# Designing a minibinder against quinol monooxygenase YgiN

The target is quinol monooxygenase YgiN from Celerinatantimonas.

Target sequence: MLLAPNDTIRVIALAHAKEGQRDALKQAFIQIIDKVRQEDGCLGYQFHVDQSDPNQFLMDEIWRDQAALDKHGQTDYFLNLVKTIEPLLAEPLLVRVFSPIY

Starting binder: NEEKKKEKAEKKVKKLMKEYLGELEEAVENGDNAKYWEIRDKMVEKIPDDDEAAKILALDLYFFYRNKERERIRRRARRRQQ

Structure prediction before any mutation:
């Protein structure tokens, strides 16, 4: 059976901490989780750590649509997160956006 | 005052982004995340002890990377369709 696509979008964000900065990076993300989950267009927002690399984190996000994601990216707490984590990162924050197809 | 400090920091970061524009674009085009971050480290060294400038730079580098990566992906998708 082929499931019909829906309008939701999935976002995978990968944040790789500099050596020694993983606890600070982790806490910065945790501090905003409840606010993000309360956004009208947020359908899922779950924070993960790589089983093989304790400095590698993943945020798994589900948004109602592109407008919801765009609104999220303009919130004061998201912009403050970017400012806070940038010096803690070993590489750029990687963000990929996906549409469901099955 | 605080408004004047913020305005100064914004101008400083704008100049810095212009200075490194070509290198930043090349790193994203090549998918070279290590190079992008190396360039970022050089830029940070040019604004020592300026917390406001560092925060502005962090935002500018985030949105620059995101926007340029989206452009790169769209160009490659068009080529595959032809």
């Amino acid at each position: 059976m082929l499931l019909a696509p829906n309008d939701t979008i999935r976002v995978i964000a990968l944040a790789h901490a500099k050596e020694g900065q993983r606890d600070a990076l982790k806490q910065a993300f945790i501090q905003i989780i409840d606010k993000v989950r309360q956004e009208d267009g947020c359908l899922g927002y779950q924070f993960h750590v790589d089983q093989s690399d304790p400095n590698q984190f993943l945020m798994d996000e589900i948004w109602r649509d592109q407008a919801a994601l765009d609104k999220h990216g303009q919130t004061d707490y998201f912009l403050n997160l970017v400012k806070t984590i940038e010096p803690l990162l070993a590489e750029p924050l990687l963000v990929r956006v996906f549409s469901p197809i099955y | 005052n605080e408004e004047k400090k913020k305005e100064k920091a914004e101008k400083k970061v704008k100049k810095l982004m212009k200075e490194y524009l070509g290198e930043l674009e090349e790193a994203v085009e090549n998918g070279d995340n290590a190079k992008y971050w190396e360039i970022r480290d050089k830029m940070v060294e040019k604004i020592p002890d300026d917390d406001e400038a560092a925060k502005i730079l962090a935002l500018d580098l985030y949105f620059f990377y995101r926007n340029k990566e989206r452009e790169r992906i769209r160009r490659r998708a068009r080529r595959r369709q032809q």

All structures and changes in binding described here are computer predictions, not laboratory measurements.

## Phe63Gln

Phe63, in the binder's third helix, rests against target Leu79. What happens when it becomes glutamine?

The modelled interface deteriorates. Gln63 finds no lasting partner, and although binder Ile73 gains contact with target Arg96, that apparently cannot replace the hydrophobic pairing.

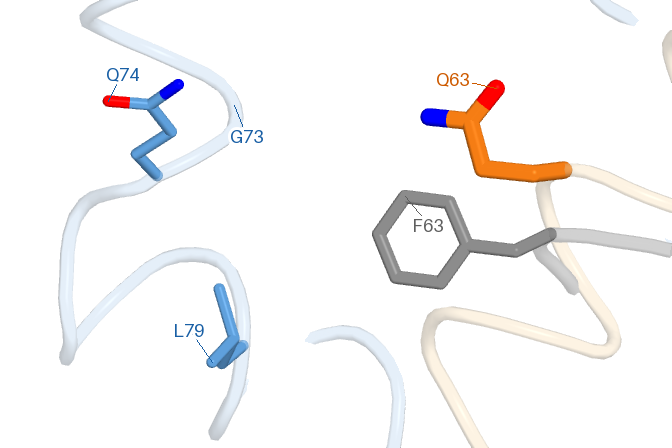
Phe63Gln near target Gly73, Gln74 and Leu79, with the old side chain gray, the new one orange and target residues blue. These views use one predicted model apiece and draw its polar contacts as dashes; the text counts only contacts that most of the models share.

## Arg66Tyr

Further along that helix, Arg66 touches Val95 in a target strand. How does tyrosine fare here?

The predicted effect is strongly negative, and no reliable binding arrangement emerges. A rigid ring may fit poorly where a flexible chain could adapt.

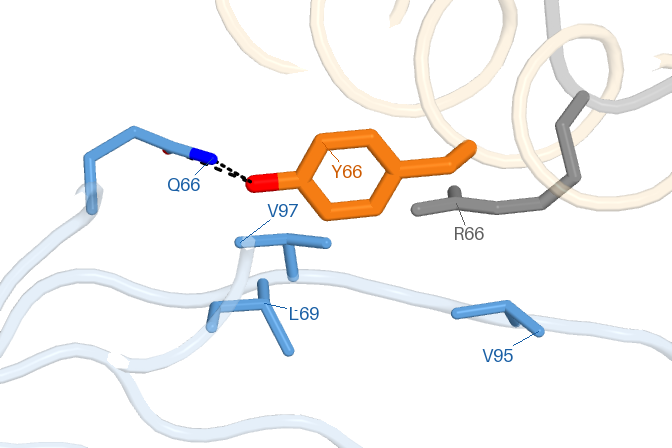
Arg66Tyr beside the target's Gln66, Leu69, Val95 and Val97.

## Lys55Gly

Lys55, also in the third helix, lies against Lys83 in a target helix. What does removing its side chain do?

The modelled interface improves, and Lys55Gly enters the working design. Glycine only grazes Lys83, so the gain probably comes from relieving crowding or repulsion between two positive charges.

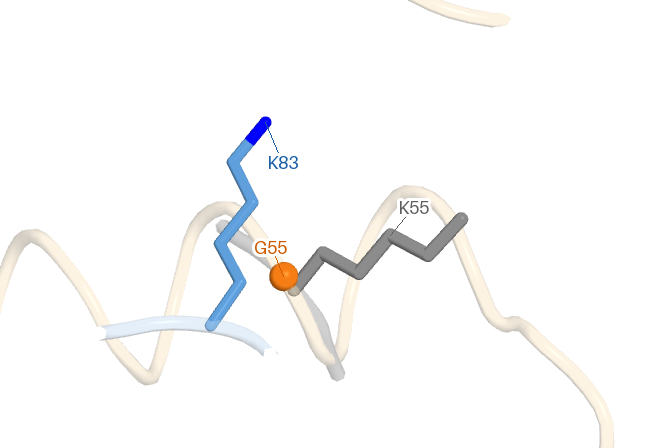
Lys55Gly next to target Lys83.

## Arg40Leu

Arg40, in the binder's second helix, forms a salt bridge with target Glu86 but also sits near the like charge of target Lys18. What follows from substituting leucine?

The mutation is expected to reduce affinity sharply, leaving the binder's placement uncertain. The salt bridge likely matters more than any repulsion from Lys18.

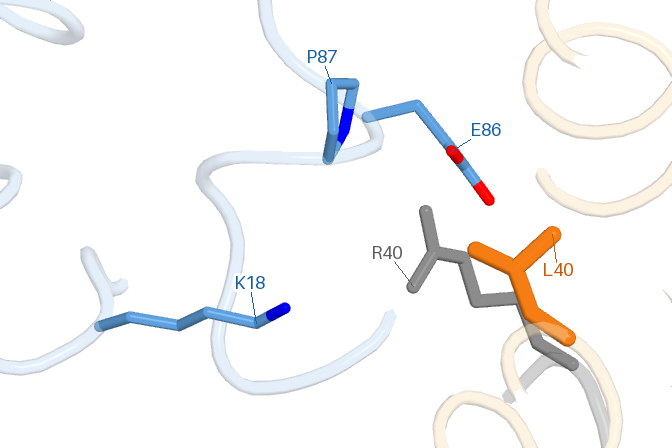
Arg40Leu overlaid on the earlier pose, with target Lys18, Glu86 and Pro87.

## Leu59Val/Tyr65Phe

In the third helix, Leu59 meets target Leu79, Val82 and Lys83, while Tyr65 meets target Pro92. What if both are trimmed?

The predicted effect is about neutral, so neither mutation is kept. Val59 reaches only Lys83, while Phe65 retains Pro92 and adds target Leu94. The loss and gain may cancel, or both may be minor.

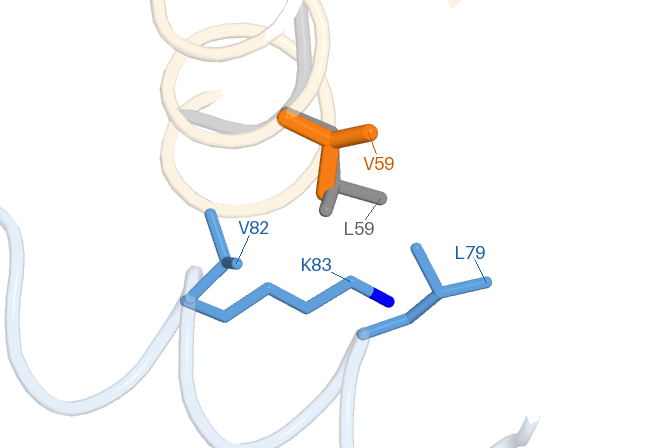
Leu59Val with target Leu79, Val82 and Lys83.

## Trp37Arg

Trp37, in the second helix, covers target Glu86 and the loop from Leu89 to Pro92, hydrogen bonding to the Leu89 backbone. How does arginine compare?

The modelled interface holds roughly level, and tryptophan stays. Arg37 keeps the hydrogen bond and touches Ala90 and Glu91, while binder Asn33 also reaches Glu91. These contacts may offset the reduced coverage and the like charge of nearby target Lys18.

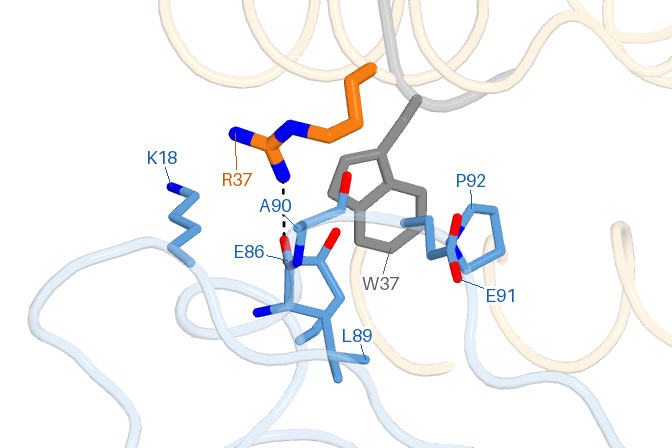
Trp37Arg with target Lys18, Glu86 and the Leu89 to Pro92 loop.

## Leu61Ile/Tyr62Phe

Within the third helix, Leu61 brushes target Glu86, and Tyr62 nestles against target Phe78, Val82 and Leu93. What do two conservative mutations do?

The pair is computed to be highly unfavorable, though both positions keep their partners. Elsewhere, binder Trp37 trades target Ala90 and Glu91 for Lys18, and binder Asn33 moves from Pro92 to hydrogen bond with Glu91. The contacts do not reveal whether the missing hydroxyl or isoleucine's branching is responsible.

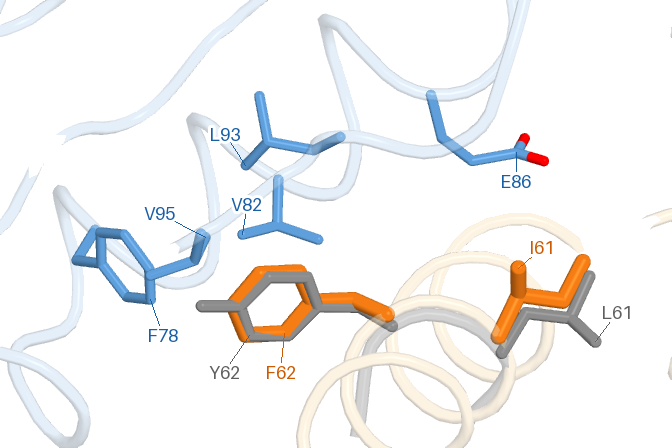
Leu61Ile/Tyr62Phe near target Phe78, Val82, Glu86 and Leu93.

## Asp60Asn/Tyr65Phe

Asp60, in the third helix, has no stable target partner, while Tyr65 touches target Pro92. What comes of removing the former's charge and the latter's hydroxyl?

Predicted affinity hardly moves, and the working design stands. Asn60 remains unengaged, and Phe65 again adds target Leu94, a contact that seems to bring little.

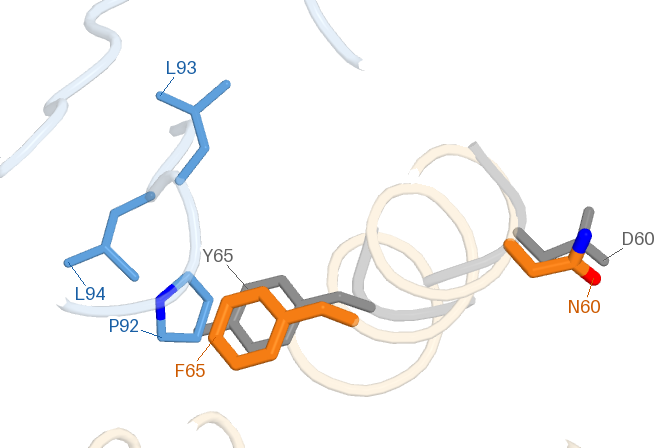
Asp60Asn/Tyr65Phe with target Pro92, Leu93 and Leu94.

## Arg40Asp/Ala58His

Target Glu86 is contacted both by Arg40, through its salt bridge, and by Ala58 of the third helix. How does it respond to aspartate and histidine?

The predicted effect is severely negative, with no trustworthy complex. Aspartate would face a like charge, and histidine may crowd the space alanine fills. Either could be to blame.

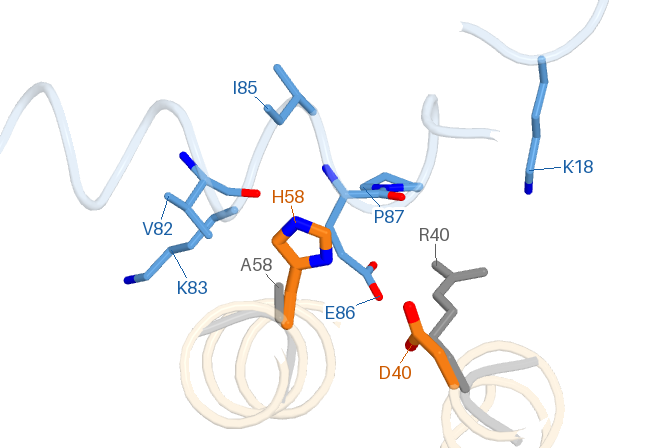
Arg40Asp/Ala58His overlaid on the earlier pose, near target Lys18, Val82, Lys83 and Glu86.

## Gly55Trp

Gly55 makes only glancing contact with target Lys83. What does the largest side chain do here?

Tryptophan is expected to reduce affinity greatly, and the binder finds no convincing position. There is probably too little room beside the target helix, consistent with the earlier benefit of removing lysine.

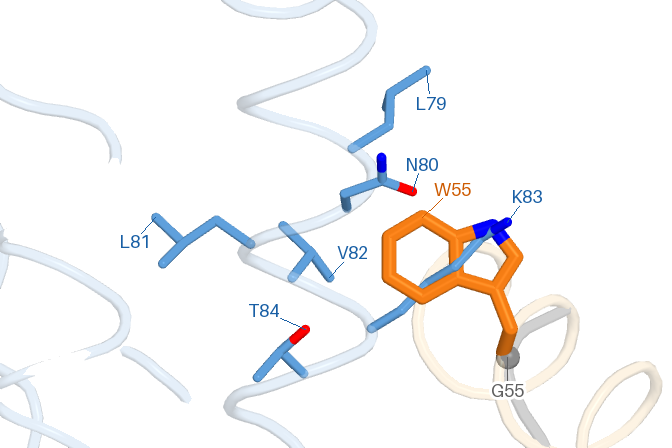
Gly55Trp overlaid on the earlier pose, beside target Leu79 to Thr84.

## Tyr36Ile/Phe63Ile

Tyr36, in the second helix, leans on target Pro92, and Phe63 on target Leu79. What if both rings become isoleucine?

The modelled interface deteriorates badly, and no dependable arrangement remains. Isoleucine is hydrophobic but shorter, and may not reach the same surfaces. The two effects cannot be separated.

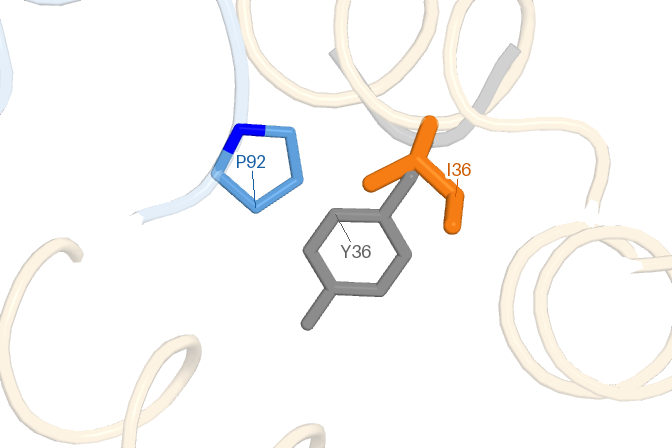
Tyr36Ile overlaid on the earlier pose, with target Pro92.

## Trp37Tyr/Gly55Gln

Trp37 spans target Glu86 and the Leu89 to Pro92 loop, while Gly55 skims target Lys83. How do tyrosine and glutamine perform together?

The combination is computed to be very unfavorable. Tyr37 still covers the loop but loses Glu86 and the hydrogen bond to Leu89, while Gln55 presses against Lys83. The lost bond, renewed crowding or both could account for this.

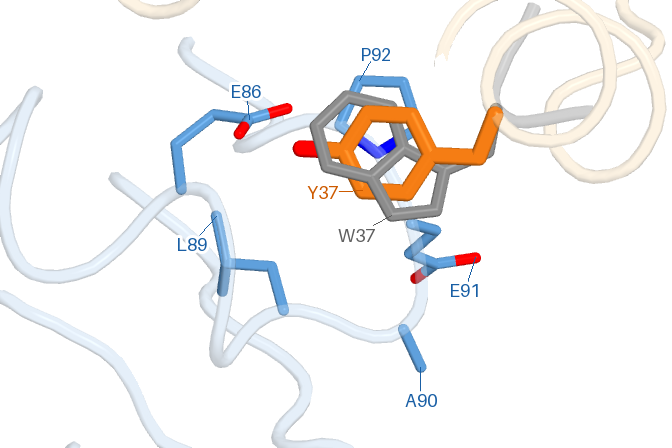
Trp37Tyr with target Glu86 and Leu89 to Pro92.

## Phe63Trp/Arg66Gln

Phe63 contacts target Leu79, and Arg66 contacts target Val95. What results from a larger ring at the first and a neutral amide at the second?

The predicted effect is positive, and both mutations join the working design. Gln66 keeps Val95 and adds a hydrogen bond to the backbone of target Leu93. Trp63 leaves Leu79 and only brushes target Gly73 and Phe78. The new bond is a plausible cause, though this trial does not isolate it.

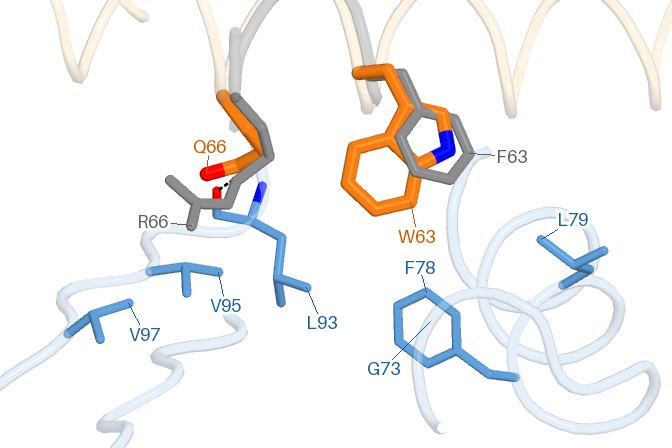
Phe63Trp/Arg66Gln among target Gly73, Phe78, Leu79, Leu93 and Val95.

## Tyr62Gln

Tyr62 sits against target Phe78, Val82 and Leu93. What does glutamine do in its place?

The mutation is expected to reduce affinity steeply, and no credible binding mode appears. A smaller polar side chain likely covers this hydrophobic patch poorly.

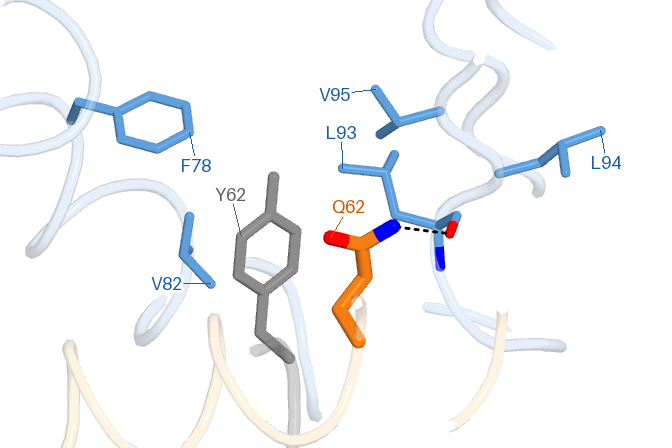
Tyr62Gln facing target Phe78, Val82 and Leu93.

## Tyr62Val/Tyr65Val

Tyr62 occupies that same patch, and Tyr65 now touches target Leu94 as well as Pro92. How do two valines compare?

The predicted effect is heavily negative, with the binder's position unresolved. Hydrophobicity alone seems insufficient: valine is probably too short at one or both sites.

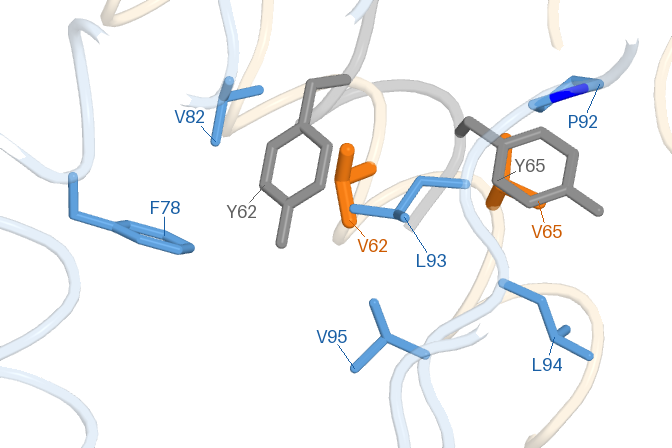
Tyr62Val/Tyr65Val with target Phe78, Val82 and Pro92 to Val95.

## Gln66Met

Gln66 touches target Val95 and hydrogen bonds to the backbone of target Leu93. What happens with methionine, similar in length but nonpolar?

The modelled interface deteriorates. Met66 retains Val95 but loses the hydrogen bond, and binder Tyr65 slips off target Leu94. This suggests that glutamine's amide contributes something that packing alone does not.

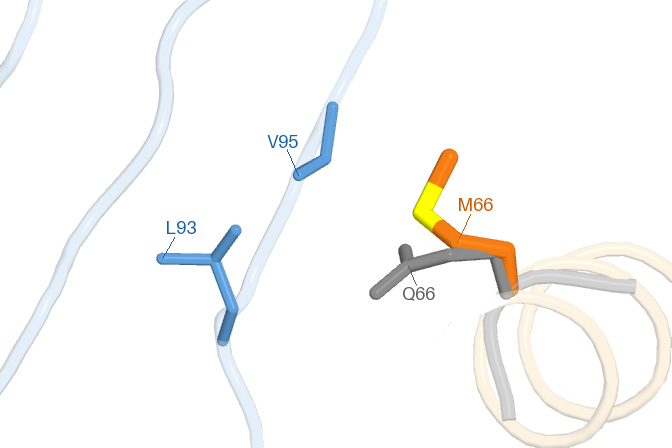
Gln66Met beside target Leu93 and Val95.

## Asn33Asp/Trp63Phe

Asn33, in the second helix, touches target Pro92, while Trp63 lightly meets target Gly73 and Phe78. What if the first gains a charge and the second reverts to phenylalanine?

The computed effect is essentially neutral, and the working design is unchanged. Asp33 keeps Pro92, Phe63 regains target Leu79, and binder Tyr65 loses target Leu94. Unless the mutations offset each other, either ring serves at 63, which points toward Gln66 as the source of the earlier gain.

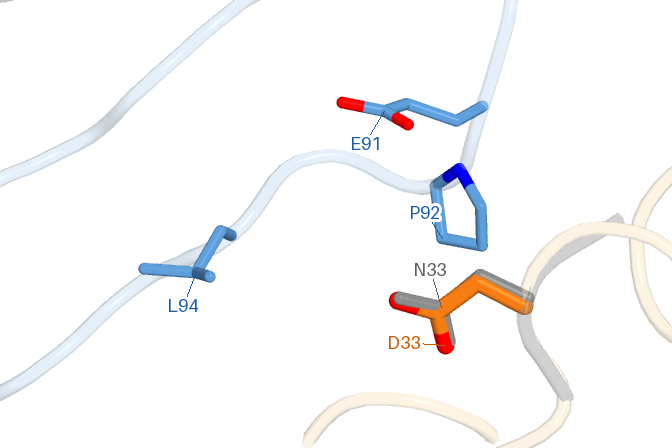
Asn33Asp near target Glu91, Pro92 and Leu94.

## Tyr65Phe

Tyr65 lies on target Pro92 and Leu94. What does removing its hydroxyl do with no accompanying mutation?

Affinity is expected to stay much the same, so tyrosine remains. Phe65 keeps both contacts, implying that the ring does the work.

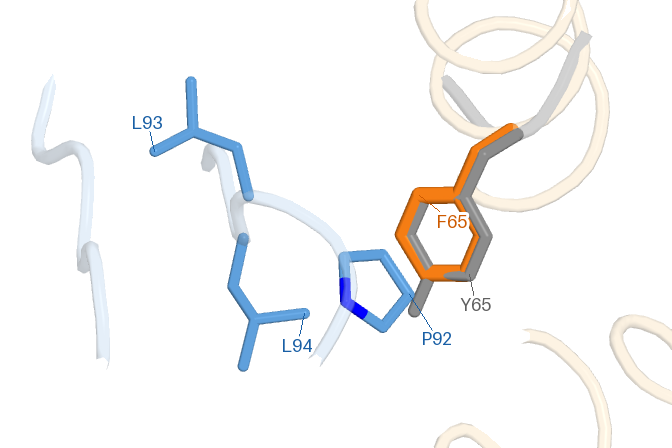
Tyr65Phe with target Pro92, Leu93 and Leu94.

## Trp37Asn

Trp37 combines broad coverage of target Glu86 and the Leu89 to Pro92 loop with a hydrogen bond to Leu89. How does a small amide fare?

The mutation is computed to be unfavorable. Asn37 hydrogen bonds to the backbones of Leu89 and Ala90, and binder Arg40 gains a bond to the Glu86 backbone, but Asn37 packs only against Glu91. Extra bonds apparently cannot replace the bulk that tryptophan or arginine supplies.

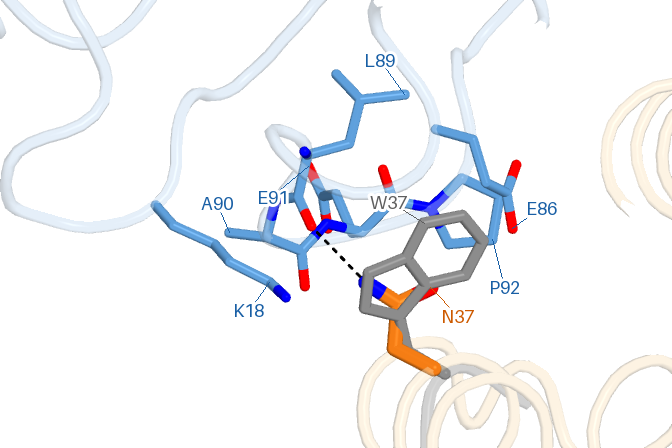
Trp37Asn with target Lys18, Glu86 and Leu89 to Pro92.

## What this target wants from a binder

The best design carries Lys55Gly/Phe63Trp/Arg66Gln. Its interface is modelled with confidence and is predicted to be far better than the starting one.

Final binder: NEEKKKEKAEKKVKKLMKEYLGELEEAVENGDNAKYWEIRDKMVEKIPDDDEAAGILALDLYWFYQNKERERIRRRARRRQQ

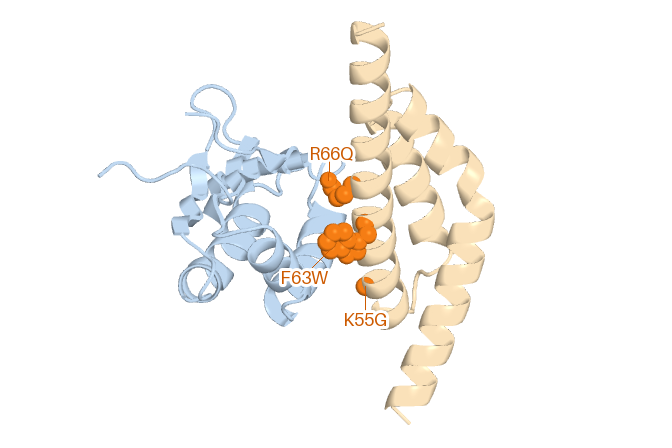
The whole final complex, with the target pale blue, the binder pale orange and side chains that differ from the start as orange spheres.

On the binder's second helix, the predictions favor arginine at 40, paired with target Glu86, and a large residue at 37 that both packs on the target loop and hydrogen bonds to the Leu89 backbone. Tryptophan and arginine each do this.

On the third helix, they favor tyrosine at 62 against target Phe78, Val82 and Leu93, and glutamine at 66 to bond with the Leu93 backbone. Aromatic rings suit 63 and 65, with some latitude in which ring, and glycine suits 55 beside target Lys83. Tyr36 and Ala58 are sensible to retain, although they were changed only alongside other positions.

The predictions argue against bulk at 55, giving up the salt bridge at 40, tyrosine or methionine at 66, and replacing interface rings with small aliphatic or amide side chains.